The starting design is an antibody Fv modelled against an L,D-transpeptidase from Cyanophyceae. Structures and binding outcomes here are all computer predictions, not measurements. Residues are numbered sequentially along each chain, not by an antibody scheme.

Target: MNSHKKKLNELYIKLNEKIHLVIKLSDRRVYLYQDDQLKTSYPIAIGREGWETPTGTHKVIQKIPNPSWENPFTEEIIPPGPENPLGERWIGFWTDGKNYIGFHGTPNAETVGQAISHGCVIMFDQDLQALFEKVRIGTIVVVEP

Starting design: VH: EVQLVESGGGLVQPGGSLRLSCAASGFTSIMYGMHWVRQAPGKGLEWVASINTIMGSTSYADSVKGRFTISADTSKNTAYLQMNSLRAEDTAVYYCAREVLYPLGYWGQGTLVTVSS VL: DIQMTQSPSSLSASVGDRVTITCRASQSILFALAWYQQKPGKAPKLLIYSASTLLSGVPSRFSGSRSGTDFTLTISSLQPEDFATYYCQQGYSIPFTFGQGTKVEIK

Co-folded model of the target and the binder:
């Protein structure tokens, strides 16, 4: 009886947990909210002028650990590792059917905090790993100016 | 293989207009920028304008803002530069170039624009 | 605007010489620097991007380096086909800007 009730309570709490993300482009930060309370935030790189990260309300549509990357000059597929510009995780939240924008890491820490990408949101690998464990497919991602 | 071919250059009087085209072929990247870069005779390179062909966002050098308009027709894989209110200092070879990883990785051969009375 | 100060404006060298060309950015551009080669009557050709990454097919005698806001293009042993004008370009922020160029001439 007590073990069954404890499992039901744990499932109930998990089903009622609501995480959403707010990216404030002007702050160069992503804010994690749980049940509408701010829990933490992380510094980010954002899209540069002319390549702004799309504003509006989005949802997480992809979660990929250890992504591969294709070099656009050589068409070489770079496996996961220190030479991969995507870092260790991918969380996709925007697509037009052909293109994808999301969170990824970086081998170059000086990138974080800059408006330098082609629309993707770049994080320190350790921060992105923490974020990756907290979000799921369908997590709301709001992008604000 | 990526190829970029400019057209539409020529001789035009000050205050006139001209439309340049850049026909692109052989590229498969769907997140890319198209750029115009000019080079006056005997001078260095000057960036003029760019367009994000996915979202349509445009940017311009201060020297051309309000006079030049960059656009793209993705169904024709073609970028355009509409040049209005042309001035003698706009005389240059105009290159189109494709942005890859921030550098201009692919360039056309250029088209000459001469603004002279 | 980010200014790119390139030096020298020209140099004379012999085949086999080591050639060094420098660019200084007026502010931080991280690693967002490219080097181009241009021969008379031709479009610029990309050699190096991200400060030090050699484009596939470019001879290994070309190399690039970065120290803060100072960037260097080196040709370890100049060849006859390397006589050209070289430009650096920052790709960090709009407007993109180029150095004024370095003409490498035969001595």
């Amino acid at each position: 009886m007590n073990s069954h009730k404890k499992k039901l309570n744990e499932l109930y709490i998990k089903l009622n947990e609501k995480i959403h993300l707010v990216i404030k482009l002007s702050d160069r930060r992503v804010y994690l909210y749980q049940d509408d309370q701010l829990k933490t935030s992380y510094p980010i790189a954002i899209g540069r002028e002319g390549w702004e990260t799309p504003t509006g309300t989005h949802k997480v549509i992809q979660k990929i650990p250890n992504p591969s990357w294709e070099n656009p000059f050589t068409e070489e597929i770079i496996p996961p590792g220190p030479e991969n510009p995507l870092g260790e995780r991918w969380i996709g939240f925007w697509t037009d059917g052909k293109n994808y924008i999301g969170f990824h890491g970086t081998p170059n820490a000086e990138t974080v905090g800059q408006a330098i990408s082609h629309g993707c949101v770049i994080m320190f690998d350790q921060d992105l790993q923490a974020l990756f464990e907290k979000v799921r497919i369908g997590t709301i991602v709001v992008v604000e100016p | 293989e990526v190829q970029l071919v400019e057209s539409g250059g020529g001789l035009v009087q000050p205050g006139g207009s001209l439309r340049l085209s850049c026909a692109a072929s052989g590229f498969t990247s769907i997140m890319y920028g198209m750029h115009w870069v000019r080079q006056a005779p005997g001078k260095g390179l000057e960036w003029v304008a760019s367009i994000n062909t996915i979202m349509g966002s445009t940017s311009y050098a201060d020297s051309v803002k309000g006079r030049f308009t960059i656009s793209a027709d993705t169904s024709k894989n073609t970028a355009y530069l509409q040049m209005n209110s042309l001035r003698a200092e706009d005389t240059a070879v105009y290159y189109c170039a494709r942005e890859v990883l921030y550098p201009l990785g692919y360039w056309g051969q250029g088209t000459l624009v001469t603004v002279s009375s | 605007d980010i200014q790119m100060t390139q030096s020298p404006s020209s140099l004379s060298a012999s085949v086999g010489d080591r050639v060094t060309i420098t660019c200084r950015a007026s502010q931080s551009i991280l690693f967002a620097l490219a080097w181009y080669q241009q021969k008379p009557g031709k479009a610029p050709k990309l050699l190096i991007y991200s400060a030090s990454t050699l484009l596939s097919g470019v001879p290994s005698r070309f190399s690039g380096s970065r120290s803060g806001t100072d960037f260097t293009l080196t040709i370890s042993s100049l060849q006859p086909e390397d006589f050209a004008t070289y430009y650096c370009q920052q790709g960090y922020s709009i407007p993109f800007t180029f150095g004024q160029g370095t003409k490498v001439e035969i001595k």

The Fv sits mostly on target loops. Heavy-chain CDR-H2 covers target G50, W51, P54 and W94. In CDR-H3, heavy-chain E99 forms a salt bridge with target R48 and a hydrogen bond to H118, while heavy-chain V100 and L101 lie against target W69, P72 and F73. Light-chain L46, Y49 and L55 also gather around target F73. Light-chain L30, F31 and Y92 meet target N108, E110, Q114 and I116, and light-chain R66 pairs with target E110. Each design is compared with the parent sequence, meaning the best one so far.

Light-chain S56G is predicted to leave binding about the same. This CDR-L2 serine only grazes target T74, and glycine makes no steady contact, so little seems to be at stake. Heavy-chain M31 also loses touch with target N99, at no evident cost. The parent sequence stays.

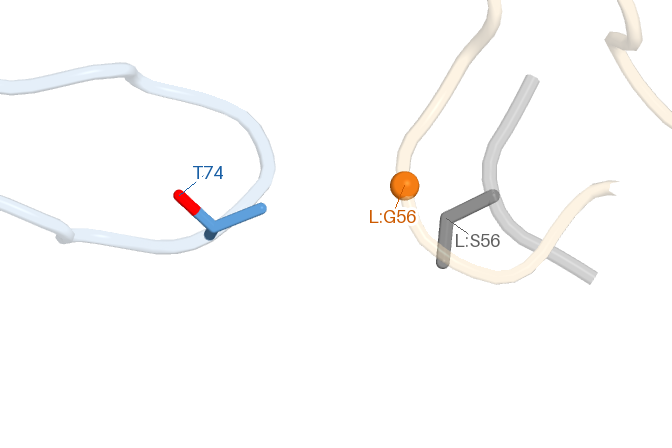
Light-chain S56G beside target T74, with the old side chain in gray, the new one in orange and target residues in blue. Only one of the repeated predictions is pictured each time, with dashes for its possible hydrogen bonds; the text goes by what most predictions agree on, which may be fewer bonds.

Heavy-chain G105I is predicted to weaken binding. The CDR-H3 glycine scarcely reaches target F73. Isoleucine packs against that ring, but light-chain L46 no longer does, and heavy-chain M31 again leaves target N99. The branched side chain may crowd an already occupied space or strain a loop that needs glycine's flexibility. The mutation is dropped.

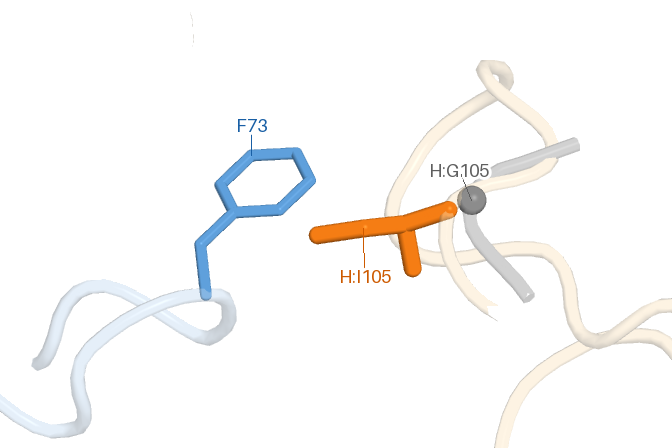
Heavy-chain G105I beside target F73.

The design with heavy-chain I54R and S57D is expected to be a much weaker binder. In the parent sequence, these CDR-H2 residues rest on target N99 and G50, respectively. The variant cannot be placed reliably, so its contacts are unknown. Charges are costly to bury, and aspartate may be repelled by target E49 and E52, but either mutation could be responsible. Neither is kept.

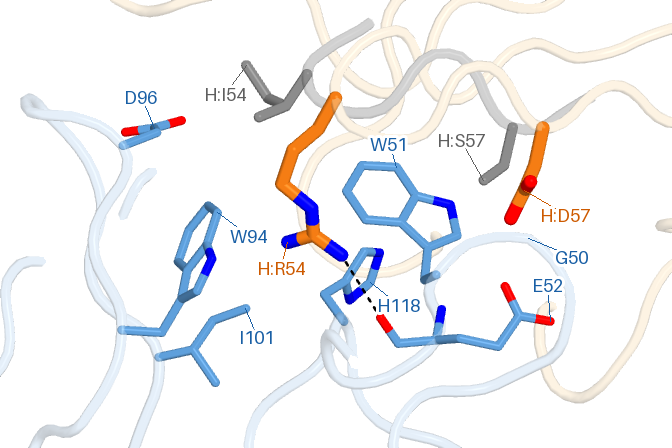
Heavy-chain I54R and S57D with target G50, W51, E52, W94 and D96.

Heavy-chain V100I with L101V is predicted to weaken binding sharply. The original CDR-H3 valine lies on target P72 and F73, and the leucine on W69 and P72. No dependable pose emerges for the new pair. Both positions remain hydrophobic, which suggests that shape matters here: one side chain grows, while the other shortens and branches closer to the backbone. The parent sequence is unchanged.

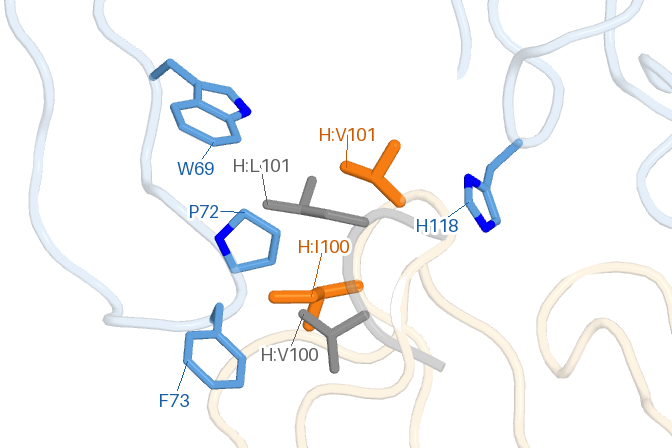
Heavy-chain V100I and L101V with target W69, P72, F73 and H118.

With heavy-chain M55F, the design is expected to be a stronger binder. Methionine touches target P54 and W94. Phenylalanine keeps both and adds W51 and I101, although heavy-chain M31 loses target N99. A broad, rigid ring probably fills this hydrophobic patch better than a flexible chain does. This design becomes the parent sequence.

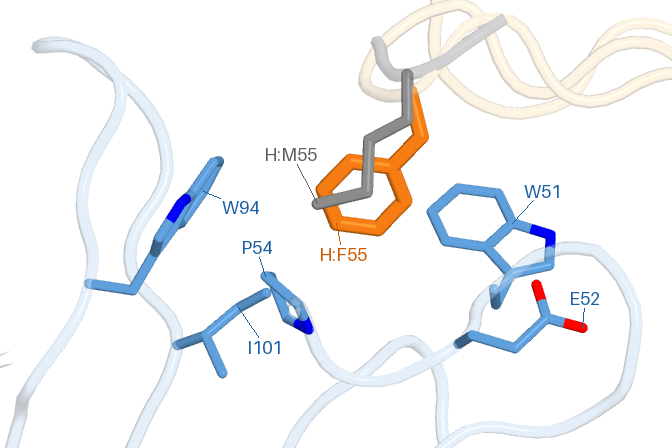
Heavy-chain M55F among target W51, P54, W94 and I101.

Combining heavy-chain E99A with light-chain Y49L is predicted to weaken binding greatly. Alanine cannot supply the glutamate's salt bridge to target R48 or its hydrogen bond to H118, and leucine replaces a framework ring that lies against target F73. The variant has no reliable placement. Losing the charge pair is a plausible cause, but its effect cannot be separated from losing the tyrosine. Both mutations are discarded.

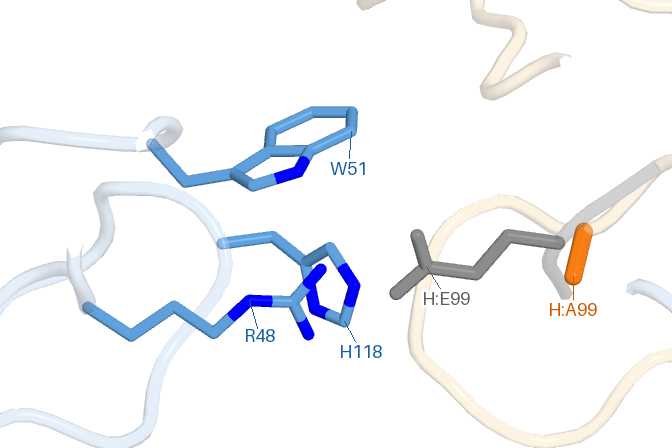
Heavy-chain E99A, overlaid on the earlier design's pose, with target R48, W51 and H118.

Heavy-chain I54V together with P103A is predicted to strengthen binding. At position 54, the smaller valine keeps target N99 and trades W51 for W94. In CDR-H3, proline just brushes target F73, and alanine has no lasting contact. The backbone of light-chain G91 gains a hydrogen bond to target R48, while those from heavy-chain L101 to target H118 and from heavy-chain Y106 to target F73 disappear. The loops may be resettling, but these exchanges do not clearly explain the gain or show which mutation provides it. Both enter the parent sequence.

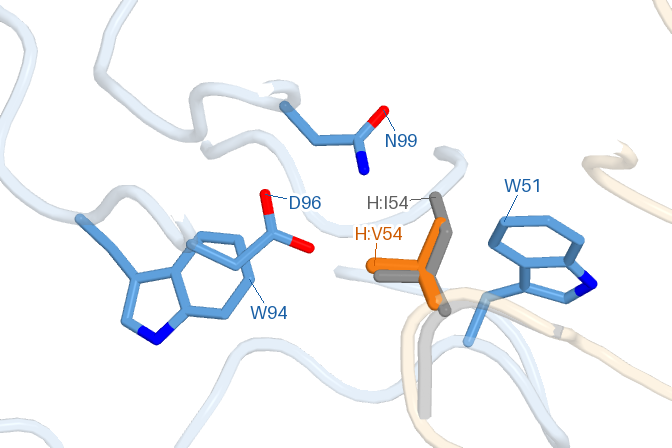
Heavy-chain I54V with target W51, W94, D96 and N99.

Heavy-chain Y102W gives a design that is expected to be a stronger binder. Like tyrosine, tryptophan at this CDR-H3 position hydrogen-bonds to the backbone of target I116 and packs against I116 and H118. Light-chain F31 now reaches target I116 too. The larger indole may cover the same surface more fully while still donating a hydrogen bond. The mutation is carried forward.

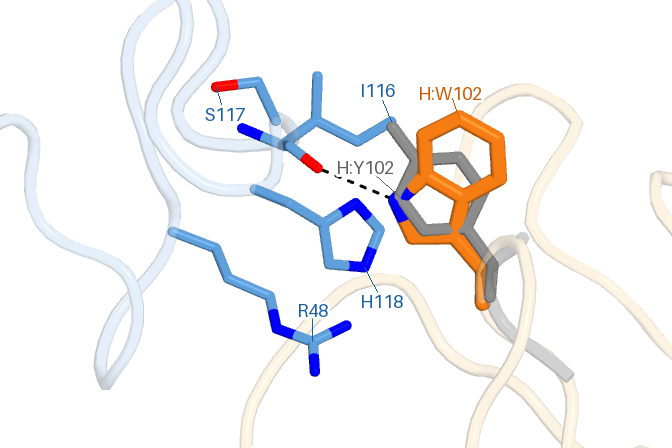
Heavy-chain Y102W with target R48, I116, S117 and H118.

Light-chain F31Y and A32L, made together in CDR-L1, are predicted to strengthen binding. The phenylalanine lies on target T111 and I116, whereas tyrosine lies on T111 and the polar N108. Leucine reaches target I116, which alanine does not. Heavy-chain W102 stops packing on that isoleucine, and the bond from light-chain G91 to target R48 goes. The pair may match polar and nonpolar surfaces better, though neither mutation is tested alone. This design is the new parent sequence.

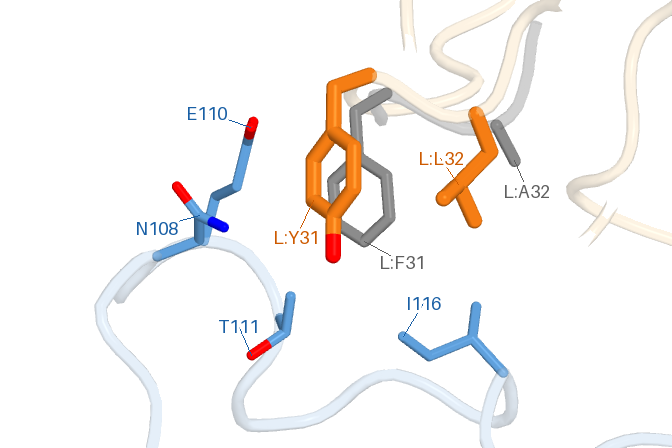
Light-chain F31Y and A32L with target N108, E110, T111 and I116.

Light-chain S56G, tried on this parent sequence, again makes no clear difference to predicted binding. Only a glancing contact with target T74 is lost, consistent with a position at the rim of the interface. Serine stays.

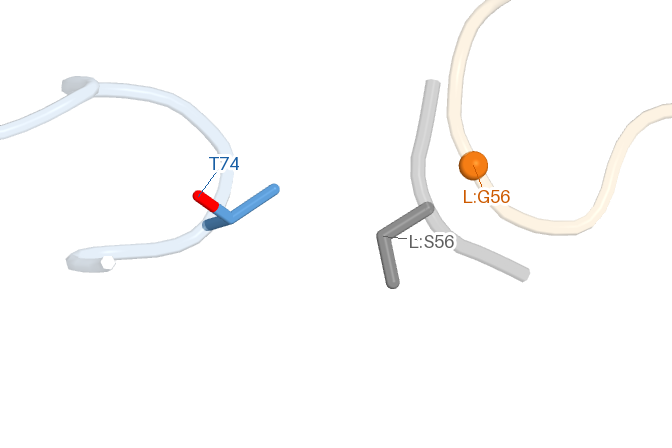
Light-chain S56G next to target T74.

Light-chain Y92F is expected to bind about as well as the parent sequence. The CDR-L3 tyrosine hydrogen-bonds to target Q114 and packs on Q114 and I116, while phenylalanine keeps only I116. The hydroxyl seems to add little, perhaps because water can satisfy the glutamine just as well. Tyrosine is retained.

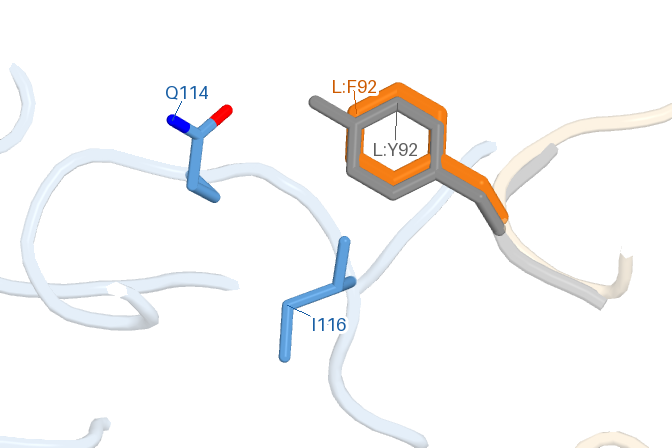
Light-chain Y92F with target Q114 and I116.

The design carrying light-chain L30Y and L32R is expected to be a far weaker binder. At position 30, tyrosine keeps target E110 and Q114 and adds a hydrogen bond to Q114, but loses T111. At position 32, arginine still packs on target I116 and also bonds to its backbone. Across the interface, heavy-chain Y32 and V54 both lose target W51, which V54 touches in the current parent sequence. The bulkier pair may tilt the Fv, or arginine may bury its charge without a partner. The design is set aside.

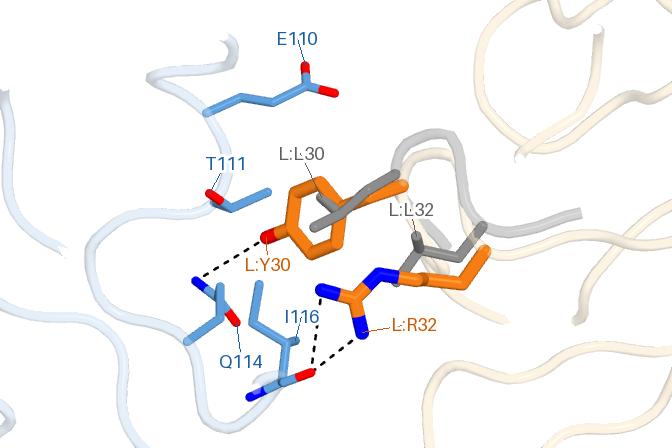
Light-chain L30Y and L32R with target E110, T111, Q114 and I116.

Heavy-chain F55I with light-chain Y49L is predicted to weaken binding by a wide margin. Isoleucine holds only target W51, giving up P54, W94 and I101. Light-chain Y49 packs on target F73 and hydrogen-bonds to N71, and leucine does neither. Heavy-chain V54 also loses target W51, and heavy-chain L101 loses target P72 and F73. Aliphatic side chains appear to underfill both sites, although the share of each is unknown. Neither mutation is adopted.

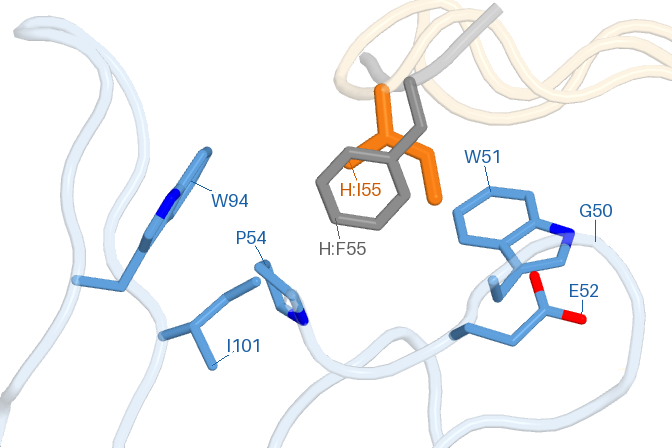
Heavy-chain F55I with target W51, P54, W94 and I101.

With heavy-chain N52D and S57N, the design is expected to be a much weaker binder. Aspartate at position 52 still touches target W51 but loses asparagine's hydrogen bond to the G50 backbone. The new asparagine at 57 stays on target G50, as serine does, and bonds to both its backbone and E52. These bonds evidently do not compensate, perhaps because aspartate lacks the amide donor and brings negative charge to an acidic loop. The parent sequence stands.

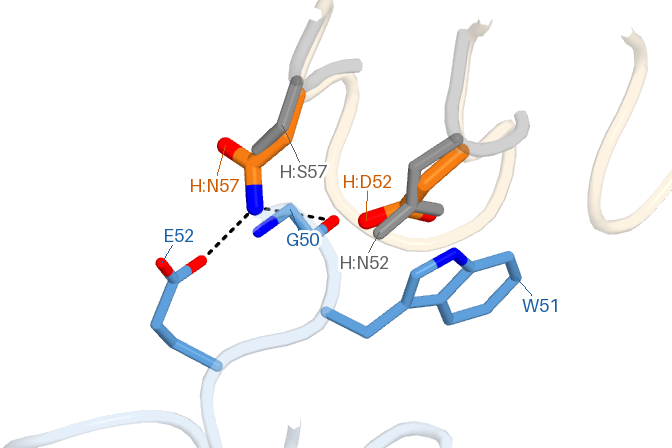
Heavy-chain N52D and S57N with target G50, W51 and E52.

The best design overall carries heavy-chain I54V, M55F, Y102W and P103A with light-chain F31Y and A32L. It has a confidently modelled interface and is expected to be a far stronger binder than the starting design.

Final design: VH: EVQLVESGGGLVQPGGSLRLSCAASGFTSIMYGMHWVRQAPGKGLEWVASINTVFGSTSYADSVKGRFTISADTSKNTAYLQMNSLRAEDTAVYYCAREVLWALGYWGQGTLVTVSS VL: DIQMTQSPSSLSASVGDRVTITCRASQSILYLLAWYQQKPGKAPKLLIYSASTLLSGVPSRFSGSRSGTDFTLTISSLQPEDFATYYCQQGYSIPFTFGQGTKVEIK

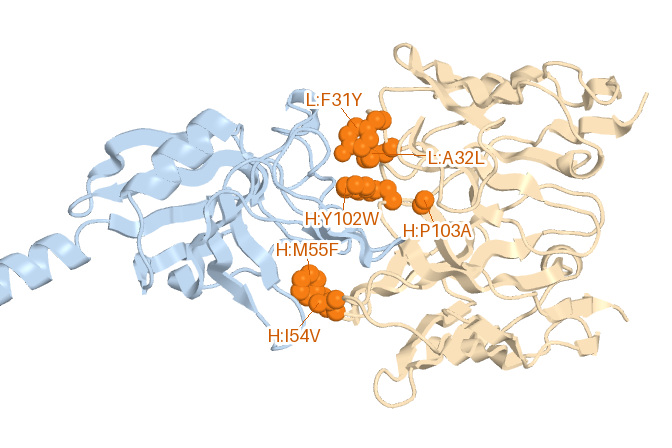
The whole final complex, with the target in pale blue, the binder in pale orange and side chains that differ from the start as orange spheres.

Against this target, the predictions most clearly favor large aromatics at two heavy-chain positions: phenylalanine at 55, on target W51, P54, W94 and I101, and tryptophan at 102, by target I116 and H118. Evidence from paired mutations favors valine at heavy-chain 54 with alanine at 103, and tyrosine at light-chain 31 with leucine at 32. It also supports keeping heavy-chain E99 against target R48, heavy-chain N52 as a donor to target G50, and the fit of heavy-chain V100 and L101 and light-chain Y49 around target P72 and F73. Light-chain S56 and the hydroxyl of light-chain Y92 appear dispensable. The predictions disfavor isoleucine at heavy-chain 105 and the tested pairs that bring charge into CDR-H2 or light-chain 32. Extra hydrogen bonds alone do not signal stronger predicted binding here, and fuller packing that preserves the surrounding contacts is the better guide.